The binder covers a patch of β-strands and flanking loops on a Pseudomonadota (S)-ureidoglycine aminohydrolase cupin domain-containing protein, where aromatic and aliphatic side chains lie among charged ones. It is a 94-residue helical minibinder.

Target: MSKLIQDIAPLGAGIGEFTRLDYGMNESDWRAAQGPSGNYVIGWWEGKAGAVDFPATTADEAVWLVEGRIALTDVNGGRREFTAGQGYLLPAGFAGRWETIEDAKKFYVVLEPQQ

Starting binder: SEEDLSLEELKKRLRKALEKAEKEFKDEEELVKLMKKVKENPEDEEAQAQLIFYFRYVFKSGKSELFLEVAKLMKNVREAKEKEDKAFESFFSQ

Computed backbone of the complex, before any changes:
Amino acid sequence: MSKLIQDIAPLGAGIGEFTRLDYGMNESDWRAAQGPSGNYVIGWWEGKAGAVDFPATTADEAVWLVEGRIALTDVNGGRREFTAGQGYLLPAGFAGRWETIEDAKKFYVVLEPQQ
Amino acid sequence: SEEDLSLEELKKRLRKALEKAEKEFKDEEELVKLMKKVKENPEDEEAQAQLIFYFRYVFKSGKSELFLEVAKLMKNVREAKEKEDKAFESFFSQ
């Protein structure tokens, strides 16, 4: 049977349209959609100024920044900043440091990478 | 309800949830290291932040109830600790 209009999952127009996954840290998350096998998660995120170091990731993340400014720094010290209106793909295997420079909001898709 | 639990009870529940999560994600070596770091010191906010941030990038199931439980318990631990600290400050600042 063909999919119908009611099978389309709205992803919202911005942060706050979905149940908040309140972590109580410098960040909060709102999941808008998820793949049936868990192969993707789509949502909205906000974070206050702060930084976190992280080891190599195992999933890709496509990001579109809605507000604020962030920086990513790799293990060699290479650094790139992104601000509202810009998007990027954080590839699986990236290790480094995330900085929220100005309180930020993003739309994201986290994807399990194919081999 | 979890709002009524003591800090020590919340830490106990967090350790139990982390033990379950370690089994579910046993093949995710870096994730397990961060879970153990939080389990060793449940009040370590830096370790909590690293775990919350990193878990989103290791998320193979797409929907782990244990991650959500762990995140909620970590939040409850932080809030319970903050309440104790504020009560202490208010009492001694008069």

All structures and changes in binding here are computed, not measured. Each candidate mutates the parent, meaning the best binder so far, and is compared with it.

## Candidate 1: F53P

The F53P variant is predicted to leave this binder far less able to bind. In the parent, F53 on helix 3 rests against the target's V52, F54 and W98; the mutant cannot be placed reliably. Proline removes the aromatic ring and lacks the backbone NH a helix needs, so both packing and helix shape may suffer.

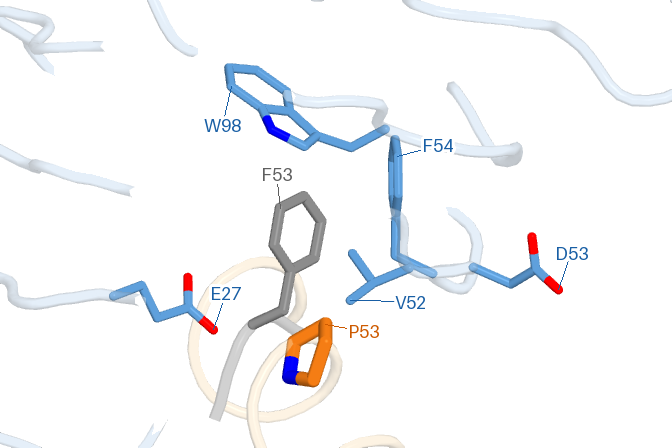
F53P, with the old side chain gray, the new one orange, and target residues including V52, F54 and W98 blue. Here and below, any dashes link polar atoms that lie close in one sampled model; the discussion ignores those that don't recur across predictions.

## Candidate 2: F53W, Y57D

Here F53W with Y57D sharply lowers predicted binding, and no trustworthy complex emerges. The parent's Y57 lies against target T57, E61 and L90 and hydrogen-bonds to E61. Aspartate would put a negative charge near that glutamate, while tryptophan may crowd the site F53 fills. Either could be responsible.

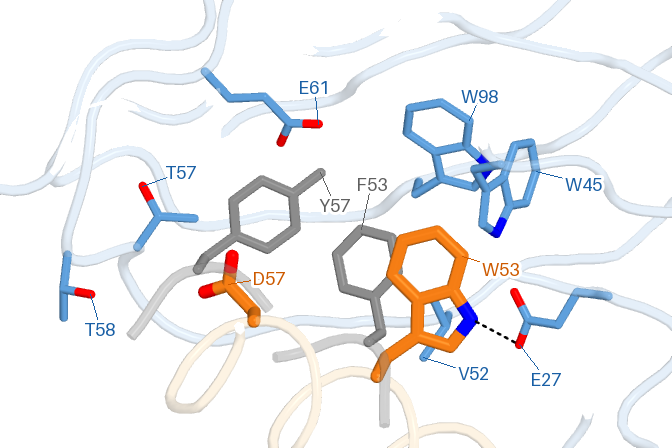
F53W and Y57D near target V52, T57, E61 and W98.

## Candidate 3: R56V

When R56V is applied, modelled binding weakens greatly. R56, on helix 3, forms a salt bridge with target E61, although it also sits near the positive target K106. The mutant has no dependable placement, plausibly because valine offers neither reach nor charge.

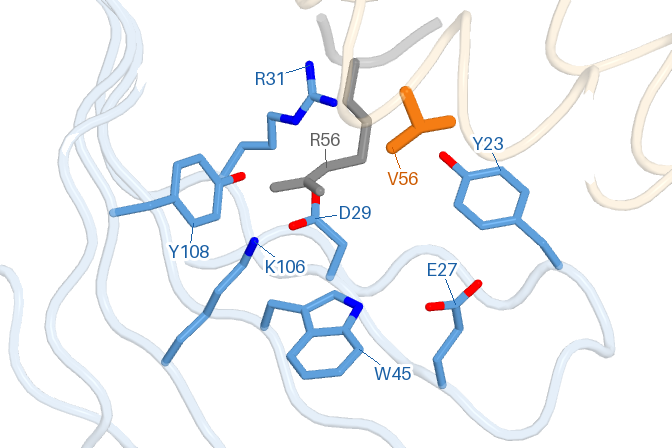
R56V near target E27, D29 and K106.

## Candidate 4: A49M, Q50M

The computed verdict on A49M with Q50M is much reduced binding. On helix 3, A49 only grazes target M25, E27 and V52, while Q50 meets target V52 and hydrogen-bonds to the D53 backbone. No convincing complex remains, perhaps through added bulk at 49 or the loss of the amide at 50.

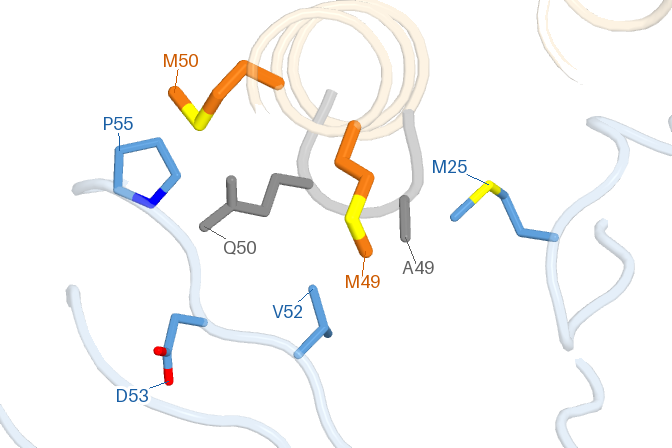
A49M and Q50M beside target M25, V52 and D53.

## Candidate 5: R56K

The predicted effect of R56K on binding is about neutral, so the parent stays. Lysine trades the salt bridge with target E61 for one with E27 and leans on target D29. Set beside valine, this suggests that a long, positive side chain matters more than its exact partner.

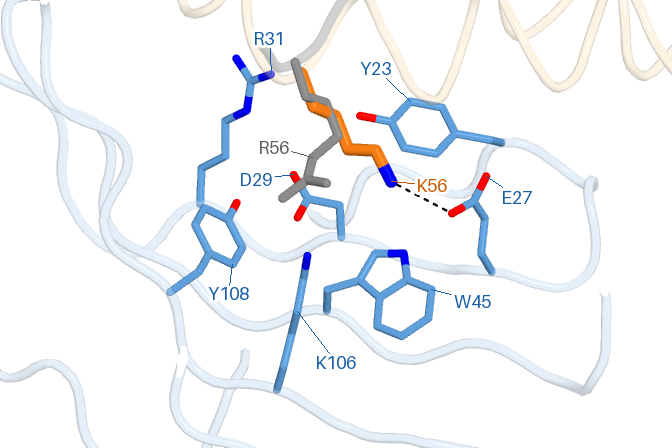
R56K near target E27, D29 and K106.

## Candidate 6: F59I

Carrying F59I, the binder is expected to bind more strongly than the parent. On helix 4, phenylalanine contacts target V41, whereas isoleucine reaches target Y40, V41, V110, L111 and E112. The compact, branched side chain probably fits these strands better. Elsewhere, binder F55 gains contact with target R31, and binder Y57 loses a hydrogen bond to target T58. F59I is carried forward.

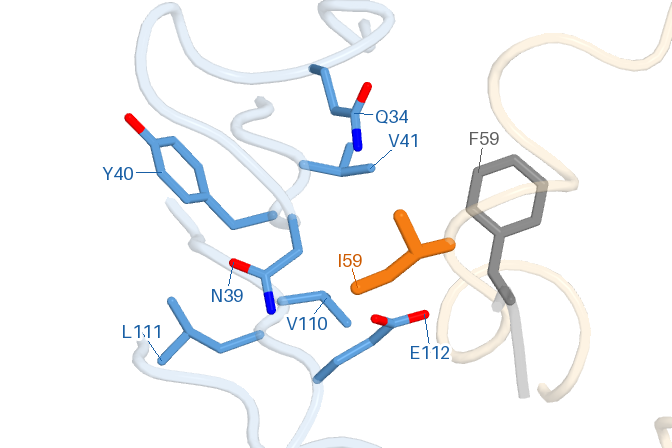
F59I among target Y40, V41, V110 and E112.

## Candidate 7: F55S, G62D

The F55S, G62D variant is predicted to leave the binder better able to bind. At 55, on helix 3, serine gives up the ring's contact with target R31. At 62, on helix 4, a glycine that hardly meets the target becomes an aspartate forming salt bridges with target R20 and R31. Charge pairing is a likely explanation, though neither mutation is tested alone. Both join the parent.

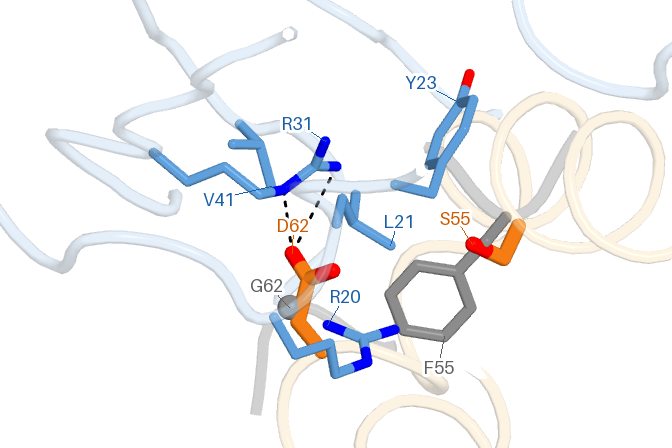
F55S and G62D near target R20, L21 and R31.

## Candidate 8: V58I, S61L, A71L

Here V58I, S61L and A71L together raise predicted binding. Binder loop position 58 only brushes target E112 before and after, and L61 on helix 4 loses serine's hydrogen bond to target R20. On helix 5, L71 reaches target Y23, where alanine had no lasting contact, and binder I52 also gains target G24. Covering the tyrosine ring may account for the gain, but the credit belongs to the set, and all three are kept.

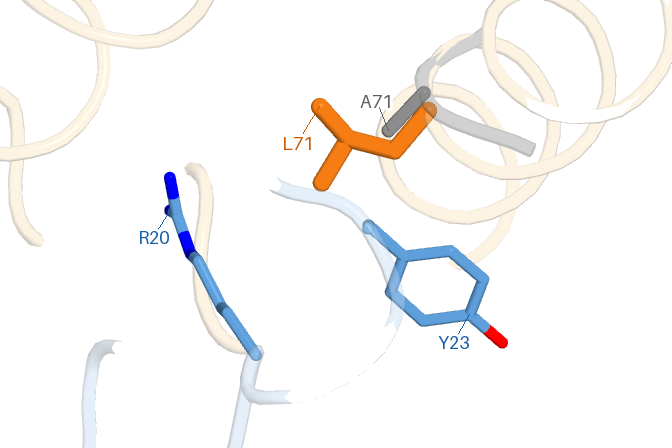
A71L beside target R20 and Y23.

## Candidate 9: I52S, I58E, K63V

When I52S, I58E and K63V are applied, binding is expected to weaken greatly. I52, on helix 3, covers target G24 and M25; serine instead contacts target Y23 and hydrogen-bonds to its backbone. E58 gains a hydrogen bond to target T58, V63 loses lysine's faint touch on target Q34, and binder Y57 parts from target L90. The new polar contacts apparently cannot replace the lost hydrophobic ones.

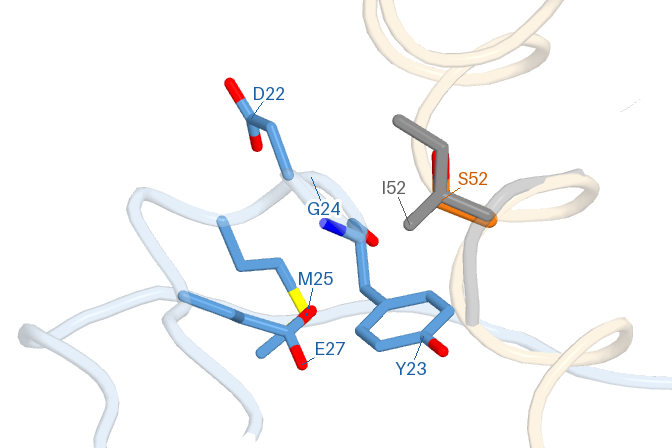
I52S beside target Y23, G24 and M25.

## Candidate 10: L61V, K63R

The computed verdict on L61V with K63R is essentially unchanged binding. Neither leucine nor valine at 61 holds a steady contact, and position 63 merely shifts from skimming target Q34 to skimming G38. These helix 4 positions seem peripheral, and the parent stays.

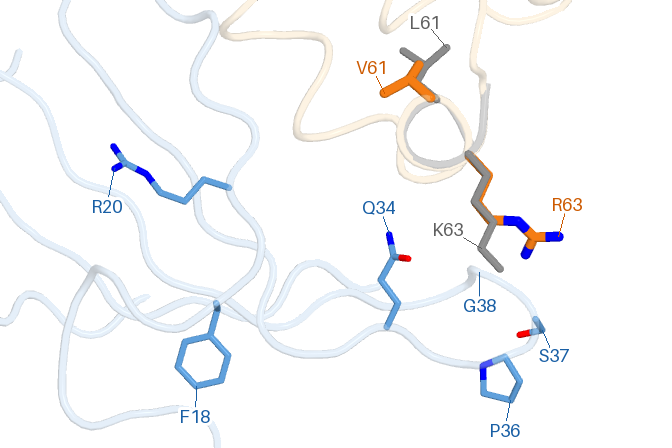
L61V and K63R near target R20, Q34 and G38.

## Candidate 11: S55Q, I59N, F67W

The predicted effect of S55Q, I59N and F67W on binding is a reduction. Position 55 moves its hydrogen bond from target R20 to Y23, and 67, on helix 5, loses a marginal touch on target R20. N59 hydrogen-bonds to target R31 and the V110 backbone but gives up isoleucine's close fit against target N39, Y40 and V110. A polar amide may suit that partly hydrophobic patch poorly, though its effect is not isolated.

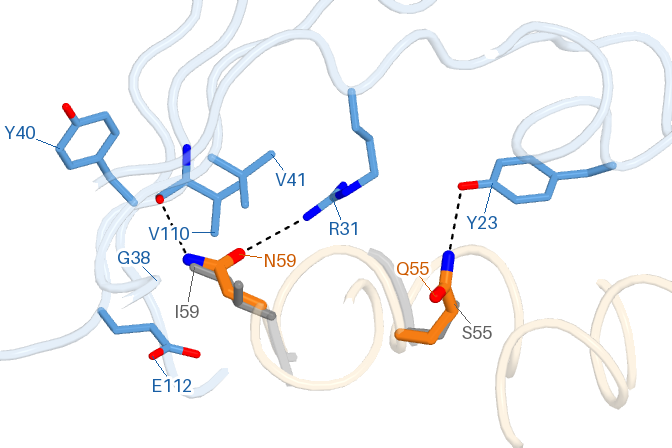
S55Q and I59N near target Y23, R31, V41 and V110.

## Candidate 12: E30V, I52H, E65H

Carrying E30V, I52H and E65H, the binder forms a weaker modelled interaction than the parent. Position 30, on helix 2, still meets target P55, and 65 stays off the interface. H52 leaves target G24 and M25 for Y23, while binder Y54 loses its hold on target A56 and T57. The echo of I52S points toward position 52 without proving it.

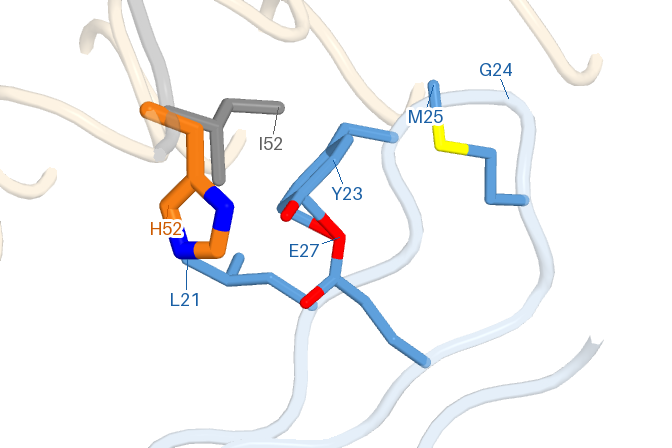
I52H beside target Y23, G24 and M25.

## Candidate 13: I59Y

The I59Y variant is expected to leave the binder less able to bind. Tyrosine hydrogen-bonds to target N39 and still touches E112, but loses target Y40, V41 and V110. As with phenylalanine, a large flat ring seems a poorer match here than isoleucine.

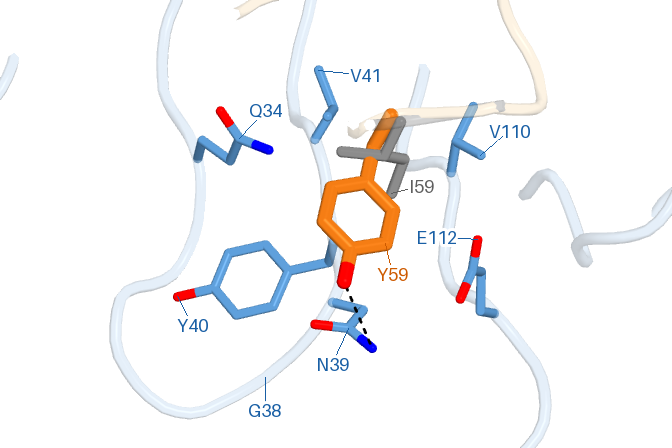
I59Y among target N39, V41, V110 and E112.

## Candidate 14: R56H, K63S

Here R56H with K63S sharply lowers predicted binding. In this parent, R56 pairs with target E27 and lies along D29. Histidine keeps the backbone hydrogen bond to target R31 but otherwise turns to target L21, and S63 makes no stable contact. The binder shifts, breaking its Q50 hydrogen bond to target D53. Histidine, shorter and mostly uncharged, probably cannot sustain the salt bridge, though K63S may contribute.

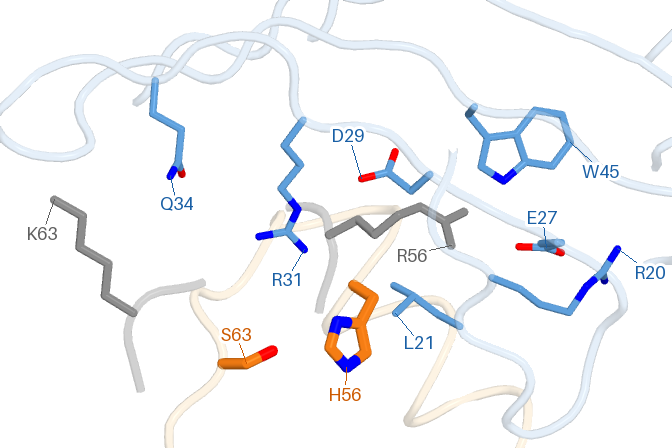
R56H and K63S near target L21, E27, R31 and Q34.

## Candidate 15: Q48F, F53L, Y54K

When Q48F, F53L and Y54K are applied, modelled binding weakens greatly, leaving no reliable complex. Q48 scarcely reaches target M25, but F53 sits against target V52, F54 and W98, and Y54 lines the target's P55 to T57 loop, hydrogen-bonding to the A56 backbone. Removing both rings from helix 3 is the likeliest cause.

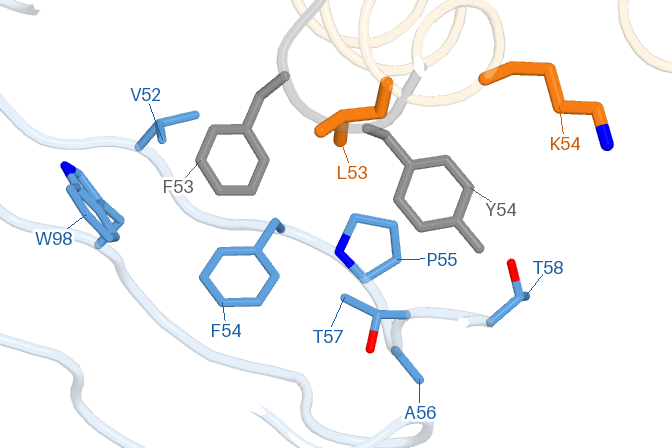
F53L and Y54K near target V52, F54, P55 and W98.

## Candidate 16: Y54F, R56Y, K63L

The computed verdict on Y54F, R56Y and K63L is much reduced binding. Lacking the hydroxyl, binder F54 keeps target P55 but loses A56 and T57. Y56 spreads over target T19, L21, D29 and R31 without the E27 salt bridge, L63 meets target L21, and the binder moves. The added nonpolar contact seems not to compensate for the polar anchors, although no single mutation can be blamed.

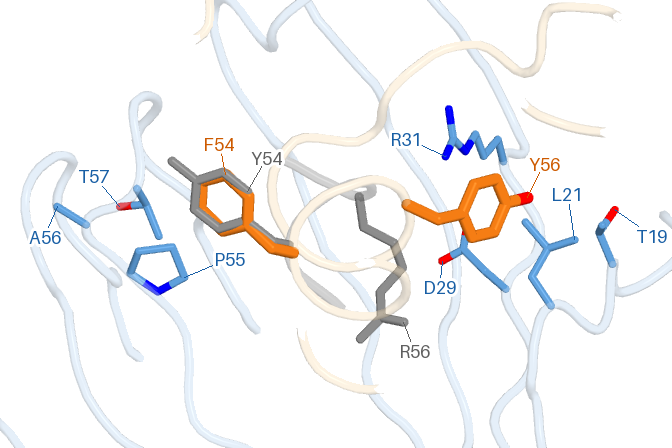
Y54F and R56Y near target L21, D29, P55 and A56.

## The best design and what the target wants

Candidate 8 is the overall best, with a confidently modelled interface and far better predicted binding than the start. It carries F55S, V58I, F59I, S61L, G62D and A71L.

Final binder: SEEDLSLEELKKRLRKALEKAEKEFKDEEELVKLMKKVKENPEDEEAQAQLIFYSRYIIKLDKSELFLEVLKLMKNVREAKEKEDKAFESFFSQ

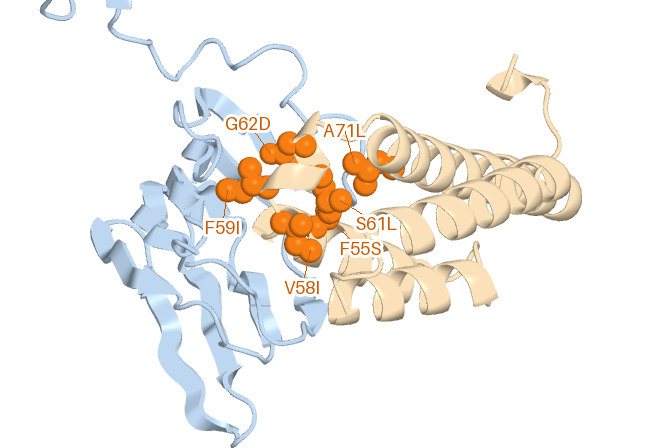
The final complex, with the target pale blue, the binder pale orange and side chains that differ from the start as orange spheres.

The predictions favor keeping the core of helix 3: F53 against target V52, F54 and W98, tyrosines at 54 and 57 that combine packing with hydrogen bonds, Q50 at the target's D53 backbone, and hydrophobic I52 over target G24 and M25. Position 56 does best long and positive, as arginine or lysine.

Around that core, they favor isoleucine at 59, the only gain traced to a single mutation. Grouped mutations also support aspartate at 62 facing target R20 and R31, a small serine at 55, and leucine at 71 against target Y23.

They argue against proline at 53, uncharged residues at 56 and aromatic rings at 59, and, more tentatively, against polar residues at 52 or trading hydrophobic fit for extra hydrogen bonds.